A tryptophan on a β-strand, with arginines and a tyrosine nearby, marks the site addressed here on HigB, an mRNA interferase from Desulfovibrionales. The binder is a nanobody. All structures and outcomes are computed, so each change in binding is a forecast and not an experimental reading.

Target sequence: MAGMNVLSRKTLNCYCEKYAEARGNLLAWYDLVSKKRYANHAELKKDFPSADHIGGTRYVFNIKGNNFRLIVWIRFEVGQMYVKWFGTHAEYDKIKAAEVPYDDPCH

Starting nanobody: QVQLQESGGGLVEAGGSLRLSCLGSGLIRDFLVMGWFRQAPGKEREFVASITLSDSSTNYADSVKGRFTISRDNAKNTVYLQMSSLKPEDTAVYYCAGFGEDDELVWGQGTQVTVSS

Co-folded model of the target and the binder:
């Protein structure tokens, strides 16, 4: 397996339309994680030092410095990533990241 | 708790086809993602295919692209894996899996697929 299975590129494309200034950074994140398999959080932090575990299988990434937050559900044992939520730092401060449902940016 | 039940496995000649079914005991639409994994003797379980609930997006392992198709029938509470152009290398136990929002991960019991040369 060459990299993590990211679900889904369609969801990410819709976030790129919603947050055009983050497009390049978000797609760079996608390209990197799609090409590398991570066995655990420690391996992930080597490429993404600011990535944090927020509870359960949920992780948060900083995108474009501190400007954006990406919440991802990760099952390292089966190489699966599910994009749950993406937004600005200000929007992130207003949600409960450990409990936020799938955001469905395409609708 | 939703339980998953695979069926459709068996013995098939190389080049043949099989359709695997994964029936949920509850509403599979409560999962965000359904997928198929496989494990050959002496190997780790590997990803085969996935389908998302929200937009029906599909992903496939490179080794099965163009030969396998994952699909979903919400009315029958079932996910399918249509396998064609089967090779001896596809021999494995195939597992259905469901992934939910609350860190739920459910596996089926597995169904054996054996492809003879």
């Amino acid at each position: 397996m060459a990299g993590m299975n990211v679900l889904s590129r369609k969801t990410l494309n819709c976030y790129c339309e919603k947050y055009a200034e983050a497009r390049g950074n978000l797609l760079a994140w996608y390209d990197l994680v799609s090409k590398k398999r991570y066995a655990n959080h420690a391996e992930l932090k080597k490429d993404f030092p600011s990535a944090d575990h927020i509870g359960g299988t949920r992780y948060v990434f900083n995108i474009k410095g501190n400007n954006f937050r990406l919440i991802v559900w990760i099952r390292f044992e089966v190489g699966q990533m599910y994009v749950k939520w993406f937004g600005t730092h200000a929007e992130y401060d207003k949600i409960k990241a450990a409990e936020v449902p799938y955001d469905d940016p395409c609708h | 708790q939703v339980q998953l039940q695979e069926s459709g496995g068996g013995l098939v000649e190389a080049g043949g086809s099989l359709r695997l079914s994964c029936l949920g005991s509850g509403l599979i639409r409560d999962f965000l993602v359904m997928g198929w994994f496989r494990q050959a003797p002496g190997k780790e379980r590997e990803f085969v295919a996935s389908i998302t609930l929200s937009d029906s997006s599909t992903n496939y392992a490179d080794s099965v692209k163009g030969r396998f198709t994952i699909s979903r029938d919400n009315a029958k509470n079932t996910v399918y894996l249509q396998m064609s152009s089967l090779k001896p290398e596809d021999t494995a136990v195939y597992y259905c899996a469901g992934f939910g929002e609350d860190d739920e991960l459910v596996w089926g019991q597995g169904t054996q697929v054996t492809v003879s040369s």

Numbering runs sequentially along each chain, not by an antibody scheme. Residues belong to the binder unless marked as the target's or HigB's. Each step alters the working design, the best so far, and is compared with it.

## Step 1: CDR2

What happens when Ser54 and Asp55 both become Trp?

Result: The calculation disfavors the pair. Ser54 rested on target Tyr102, while Asp55 hydrogen-bonded to target Ser8 and lay against target Lys10. The variant cannot be placed reliably, so its contacts are unknown, but two rigid rings may crowd this polar edge.

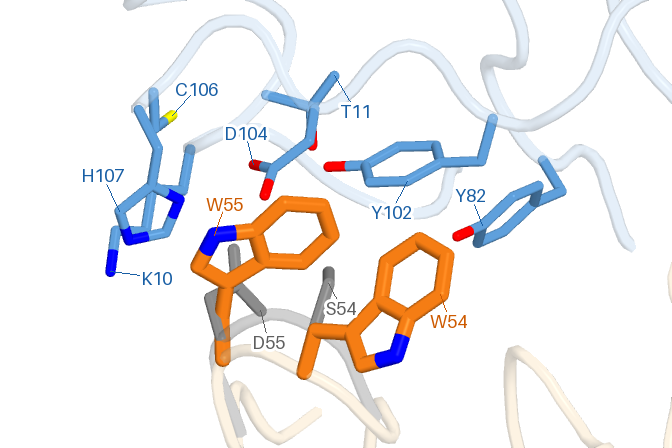
Ser54 to Trp and Asp55 to Trp, overlaid on the earlier pose near target Lys10 and Tyr102, with old side chains gray, new ones orange and target residues blue. Throughout, dashed lines are the polar contacts of just the one model drawn; some don't hold up in repeat predictions, and the text doesn't count them.

## Step 2: CDR2 and CDR3

How do Thr52 to Gln, Glu101 to Trp and Leu105 to Asp fare?

Result: They are predicted to impair binding. Thr52 touched target Leu7, Glu101 grazed target Arg58, and Leu105 leaned on target Arg75. No dependable pose emerges; losing leucine's nonpolar surface is one possible cost.

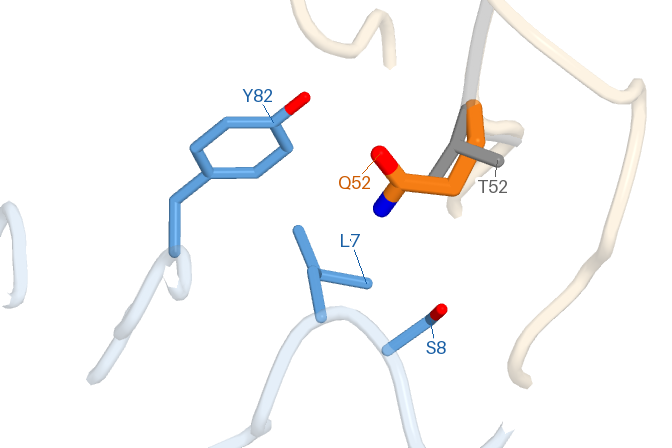
Thr52 to Gln, overlaid on the earlier pose near target Leu7, Ser8 and Tyr82.

## Step 3: Positions 55 and 100

What about Asp55 to Thr with Gly100 to Gln?

Result: This variant is disfavored by the calculation, with no clear pose. Threonine removes a negative charge beside target Lys10, which may matter, and glutamine adds bulk where glycine brushed target Trp73.

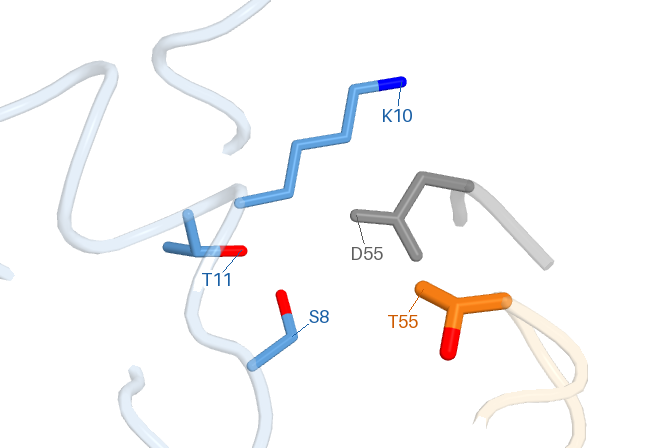
Asp55 to Thr, with target Ser8, Lys10 and Thr11.

## Step 4: CDR1 and CDR3

What follows from Leu32 to Phe, Asp103 to Glu and Leu105 to Met?

Result: Predicted binding suffers. The leucines met target Tyr82 and Arg75, and Asp103 hydrogen-bonded to target Thr57 and Trp73. Longer or larger side chains could upset that fit, though the new arrangement is uncertain.

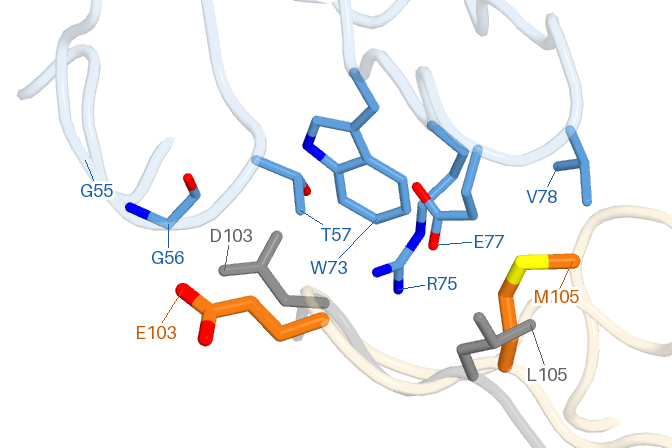
Asp103 to Glu and Leu105 to Met, with target Thr57, Trp73 and Arg75.

## Step 5: CDR1 and CDR2

How does the design respond to Leu32 to Pro, Thr52 to Ile and Asn59 to Asp?

Result: The set is predicted to improve binding and becomes the working design. Position 32 shifts from target Tyr82 to Trp73, and position 52 from target Leu7 to Tyr102, both pairing nonpolar side chains with aromatic rings. Asp59 lies against target Leu7, giving up asparagine's hydrogen bonds to target Asn5 and Val6.

Elsewhere, Glu101 gains a salt bridge to target Arg58, Phe99 trades target Trp73 for Arg75, and Asp55 ends up near the like-charged target Asp104. The gain may come from this wider resettling; no single substitution can be credited.

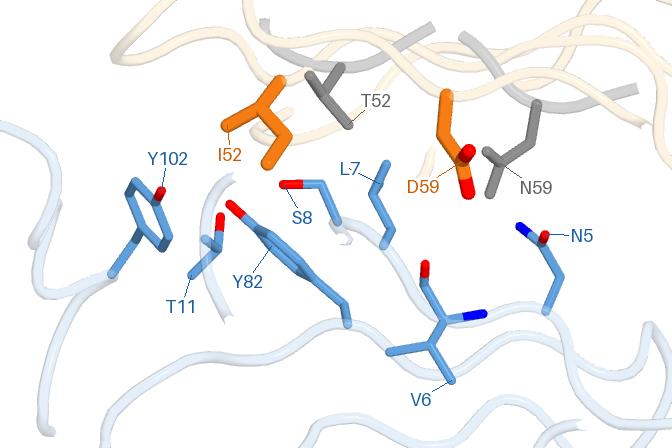
Thr52 to Ile and Asn59 to Asp, with target Asn5, Leu7 and Tyr102.

## Step 6: Positions 55 and 105

What do Asp55 to Arg and Leu105 to Ser do?

Result: The calculation strongly disfavors them. Asp55 hydrogen-bonded to target Tyr102, and Leu105 only skimmed target Glu77. Arginine ought to suit the nearby target Asp104, so these contacts do not explain the drop, and no trustworthy pose is found.

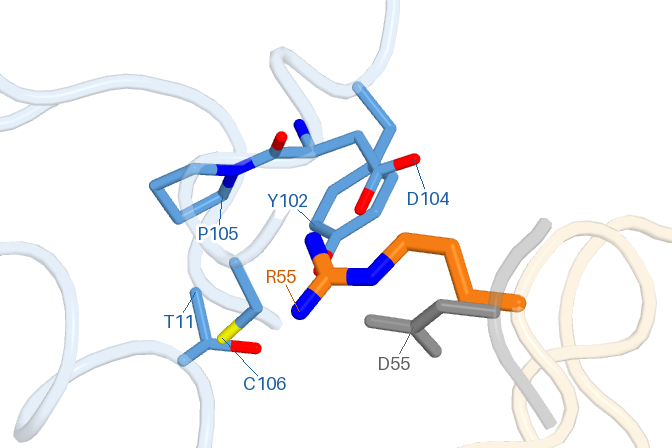
Asp55 to Arg, overlaid on the earlier pose near target Tyr102 and Asp104.

## Step 7: CDR3

What is the effect of Phe99 to Glu with Asp103 to Asn?

Result: A large loss of binding is predicted. Phe99 lay against target Arg75, and Asp103 against target Gly56 and Thr57. The pose is unresolved, but glutamate's charge may be a poor substitute for a broad aromatic face.

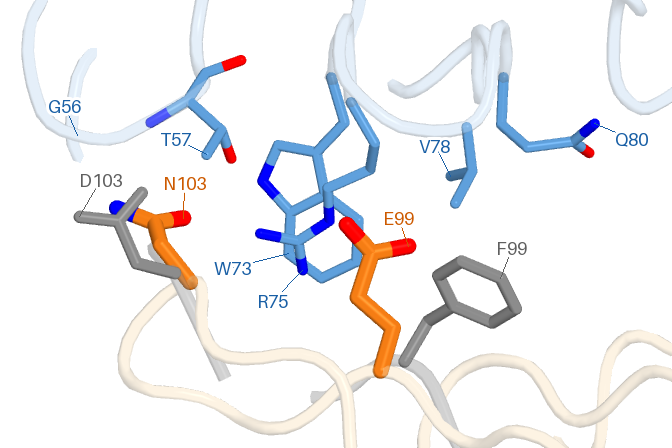
Phe99 to Glu and Asp103 to Asn, overlaid on the earlier pose near target Thr57, Trp73 and Arg75.

## Step 8: Positions 54, 59 and 99

How do Ser54 to Asp, Asp59 to Ser and Phe99 to Asn compare?

Result: They are heavily disfavored by the calculation. The original residues touched target Tyr102, Leu7 and Arg75, respectively. Again a variant lacking Phe99 finds no firm placement, suggesting that the ring matters.

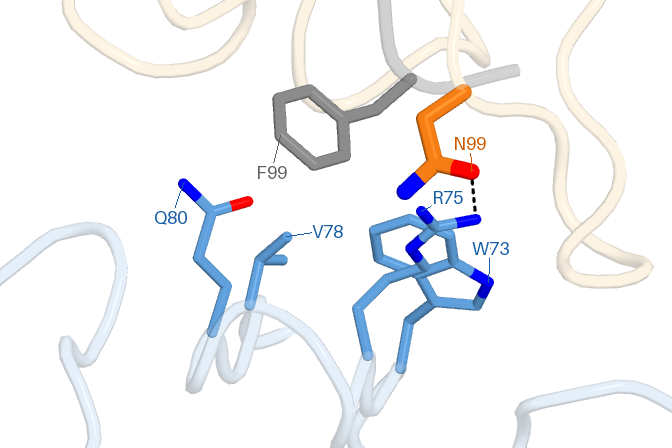
Phe99 to Asn, with target Trp73, Arg75, Val78 and Gln80.

## Step 9: Positions 52 and 103

What comes of Ile52 to Phe with Asp103 to Tyr?

Result: The pair is predicted to impair binding, and its pose is doubtful. Ile52 touched target Tyr102, while Asp103 sat against the target loop at Gly56 and Thr57, where tyrosine may be too large.

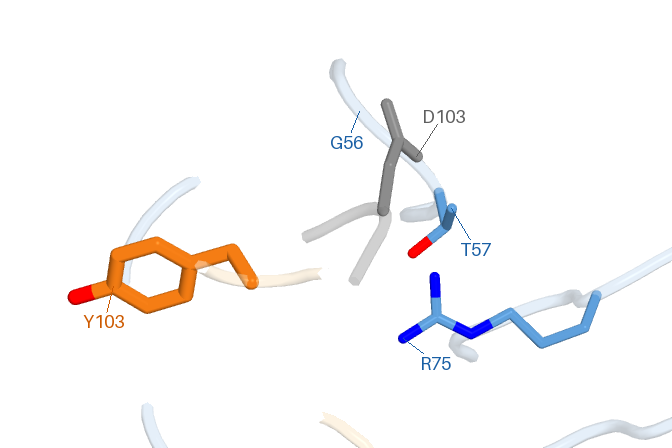
Asp103 to Tyr, overlaid on the earlier pose near target Gly56, Thr57 and Arg75.

## Step 10: Positions 52 and 55

And if Ile52 to Phe is paired with Asp55 to Arg?

Result: Predicted binding is about unchanged, and the working design stays. Phe52 reaches target Leu7, Ser8 and Tyr82 as well as Tyr102. Arg55 turns repulsion from target Asp104 into a salt bridge but approaches the positive target Lys10, so gains and costs may cancel. Tolerance here casts suspicion on Ser105 and Tyr103 in steps 6 and 9.

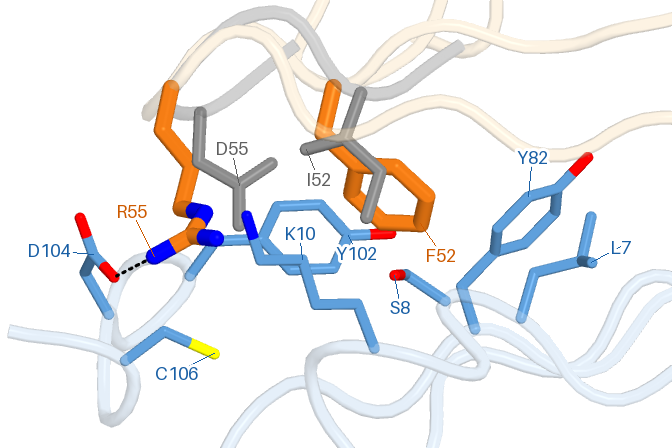
Ile52 to Phe and Asp55 to Arg, with target Lys10, Tyr82, Tyr102 and Asp104.

## Step 11: Positions 50, 59 and 105

Where do Ser50 to Asp, Asp59 to Ser and Leu105 to Val lead?

Result: The calculation disfavors them by a wide margin. Asp59 touched target Leu7, which Ser50 merely brushed, and Leu105 grazed target Glu77. With no credible new pose, these modest contacts leave the loss unexplained.

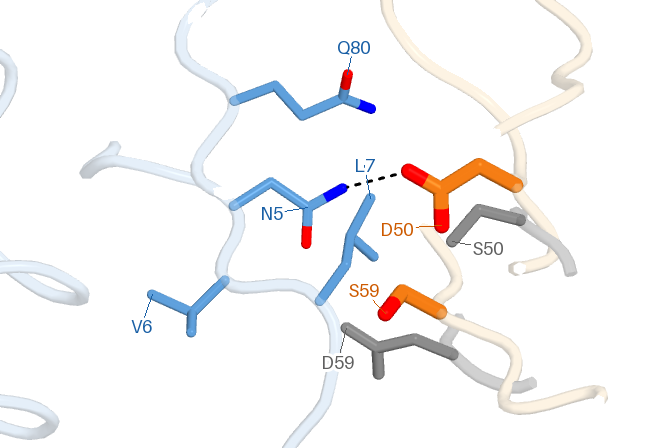
Ser50 to Asp and Asp59 to Ser, with target Asn5, Leu7 and Gln80.

## Step 12: Positions 33 and 104

What changes with Val33 to Met and Glu104 to Asp?

Result: Binding is predicted to weaken. Val33 sat against target Tyr82, and the backbone of Glu104 hydrogen-bonded to target Arg75. Methionine may overfill valine's space, or aspartate may reshape the loop; the placement is too uncertain to tell.

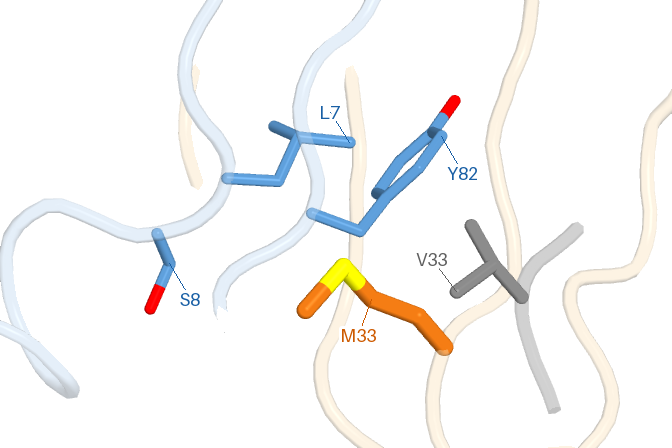
Val33 to Met, with target Leu7, Ser8 and Tyr82.

## Step 13: Position 57 and CDR3

How do Ser57 to Tyr, Asp102 to Pro, Asp103 to Ser and Leu105 to Arg perform?

Result: They are predicted to impair binding severely, with no settled pose. Ser57 touched target Lys10, and Asp102 had no steady partner. Removing two acids and adding arginine makes CDR3 much less negative, perhaps a poor match for HigB's Arg58 and Arg75.

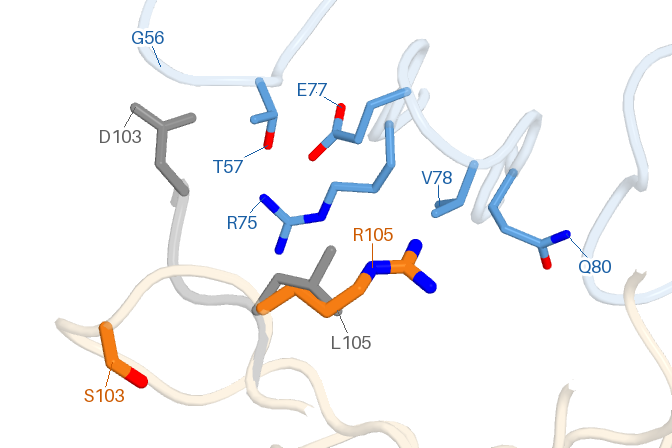
Asp103 to Ser and Leu105 to Arg, overlaid on the earlier pose near target Thr57, Arg75 and Glu77.

## Step 14: Positions 101 and 102

What happens with Glu101 to Asn and Asp102 to Ile?

Result: The calculation disfavors the pair. Glu101 formed salt bridges with target Arg58 and Lys84 and touched target Trp73. Neutral Asn101 offers hydrogen bonds instead, one through its backbone, and Ile102 makes only glancing contact. Asp103 picks up a salt bridge to target Arg58, apparently too little compensation.

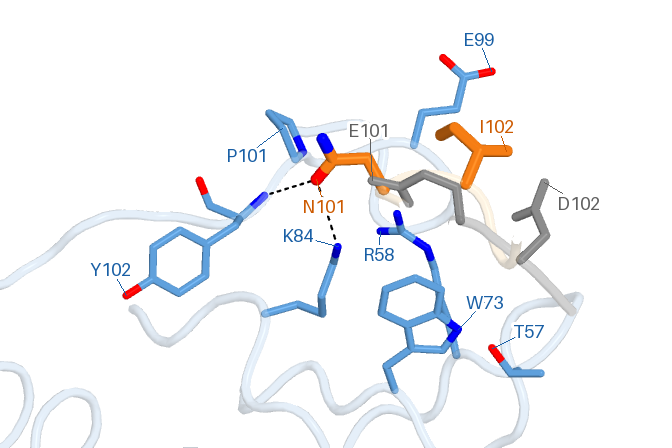
Glu101 to Asn and Asp102 to Ile, with target Arg58, Trp73 and Lys84.

## Step 15: Positions 50 and 52

What do Ser50 to Asp and Ile52 to Gln bring?

Result: The calculation has no real preference, so neither is kept. Asp50 meets target Leu7 more fully than serine did, Gln52 retains the contact with target Tyr102, and framework Phe37 gains target Val78. Position 52 seems to accept varied chemistry.

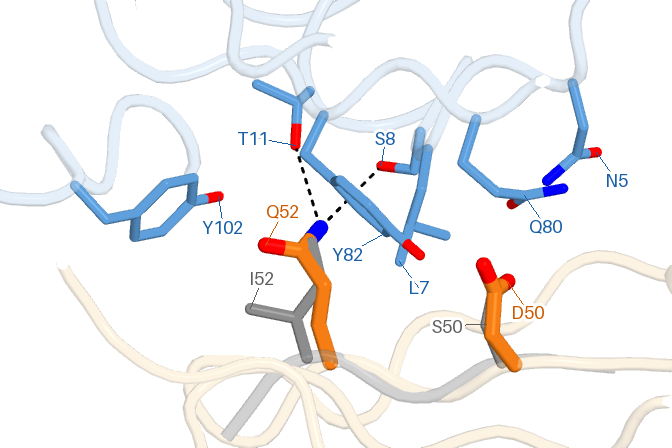
Ser50 to Asp and Ile52 to Gln, with target Leu7, Tyr82 and Tyr102.

## Step 16: Positions 32, 101 and 104

How do Pro32 to Ala, Glu101 to Ser and Glu104 to Asp fare?

Result: Predicted binding falls sharply. Pro32 touched target Trp73, and Glu104's backbone bonded to target Arg75. No convincing pose remains, plausibly because short, neutral serine cannot replace Glu101's two salt bridges.

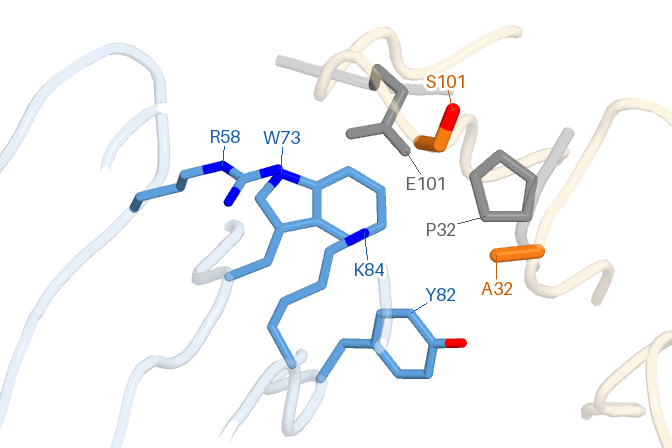
Pro32 to Ala and Glu101 to Ser, with target Arg58, Trp73 and Lys84.

## Step 17: All three CDRs

What about Arg29 to Ser, Ile52 to Thr, Leu53 to Ser and Glu101 to Gly?

Result: The set is strongly disfavored by the calculation and cannot be positioned reliably. Arg29 and Leu53 had no lasting target contact, and Ile52 touched target Tyr102. Losing Glu101's charge is again the likeliest cause.

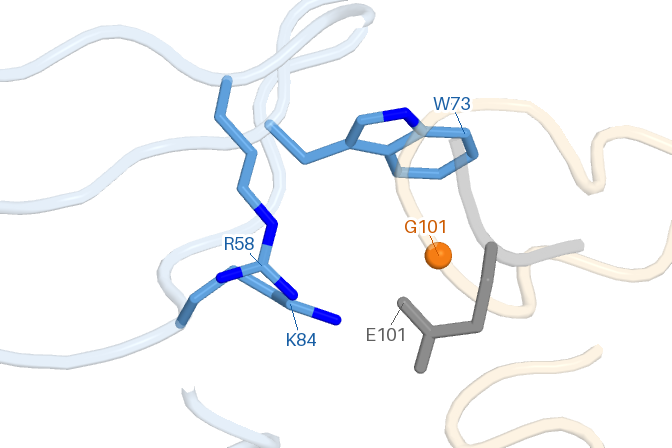
Glu101 to Gly, with target Arg58, Trp73 and Lys84.

## Step 18: Positions 29 and 100

What follows from Arg29 to Ser with Gly100 to Glu?

Result: The calculation favors the pair, and both are carried forward. Position 29 still has no steady partner. Where glycine only brushed target Trp73 and Arg75, Glu100 hydrogen-bonds to that arginine through its backbone. Glu101 adds a backbone bond to target Thr57, while Asp103 leaves that loop and Phe99 leaves target Arg75. A reseated CDR3 or a more negative binder could explain the gain.

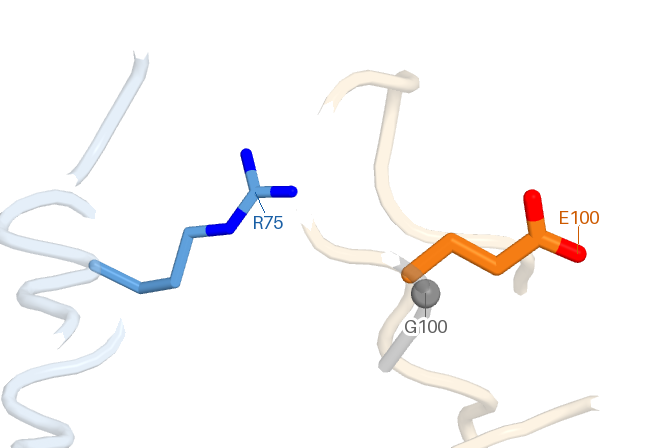
Gly100 to Glu, with target Arg75.

## Step 19: Positions 32, 53, 54 and 103

How do Pro32 to Ala, Leu53 to Ser, Ser54 to Ala and Asp103 to Ser compare?

Result: They are predicted to improve binding and are all kept. Ala32 preserves the contact with target Trp73, Ser103 preserves a backbone bond to target Arg75, and position 53 still lacks a steady partner. Ala54 rests on target Tyr102, which serine only grazed.

Val33 gains target Trp73, Ile52 moves from target Tyr102 to Tyr82, and Ser57 hydrogen-bonds to target Ser8, although Phe37 and Phe47 lose target Gln80. Smaller side chains may let the loops settle closer. Ala32, Ser53 and Ser103 each appeared in disfavored sets, so context matters.

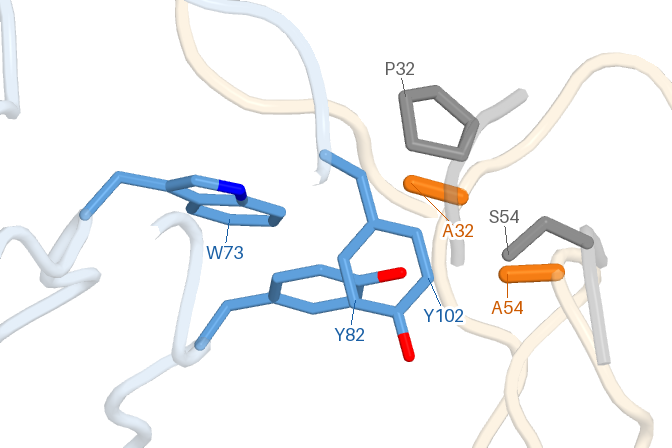
Pro32 to Ala and Ser54 to Ala, with target Trp73, Tyr82 and Tyr102.

## The final design

The best design combines steps 5, 18 and 19. It is predicted to bind far better than the start, with moderate confidence in the modelled interface.

Final nanobody: QVQLQESGGGLVEAGGSLRLSCLGSGLISDFAVMGWFRQAPGKEREFVASIISADSSTDYADSVKGRFTISRDNAKNTVYLQMSSLKPEDTAVYYCAGFEEDSELVWGQGTQVTVSS

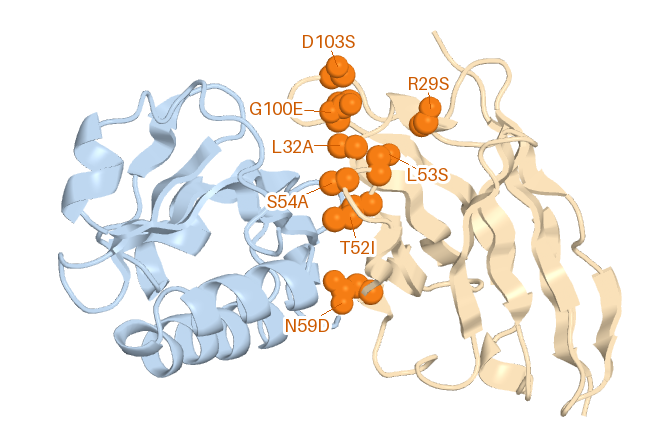
The final complex, with the target pale blue, the binder pale orange and side chains that differ from the start as orange spheres.

## What HigB wants from a binder

The predictions favor compact nonpolar side chains, Ala32, Val33 and Ile52, across HigB's Leu7, Trp73 and Tyr82, with small Ala54 against its Tyr102. Aromatic Phe99 covers target Trp73, Arg75, Val78 and Gln80, while Leu105 and framework Phe37 and Trp107 gather around target Val78.

They also favor an acidic CDR3. Glu101 bridges target Arg58 and Lys84, Asp102 hydrogen-bonds to target Thr57, and the backbone at 100 and 103 engages target Arg75.

Avoid polar replacements for Phe99, loss of the charge at 101, and large rings at 54, 55 or 103. Every variant replacing Leu105, or carrying Ser59 or Asp104, was also disfavored. Because substitutions always came in groups, these preferences remain inferences from the calculation.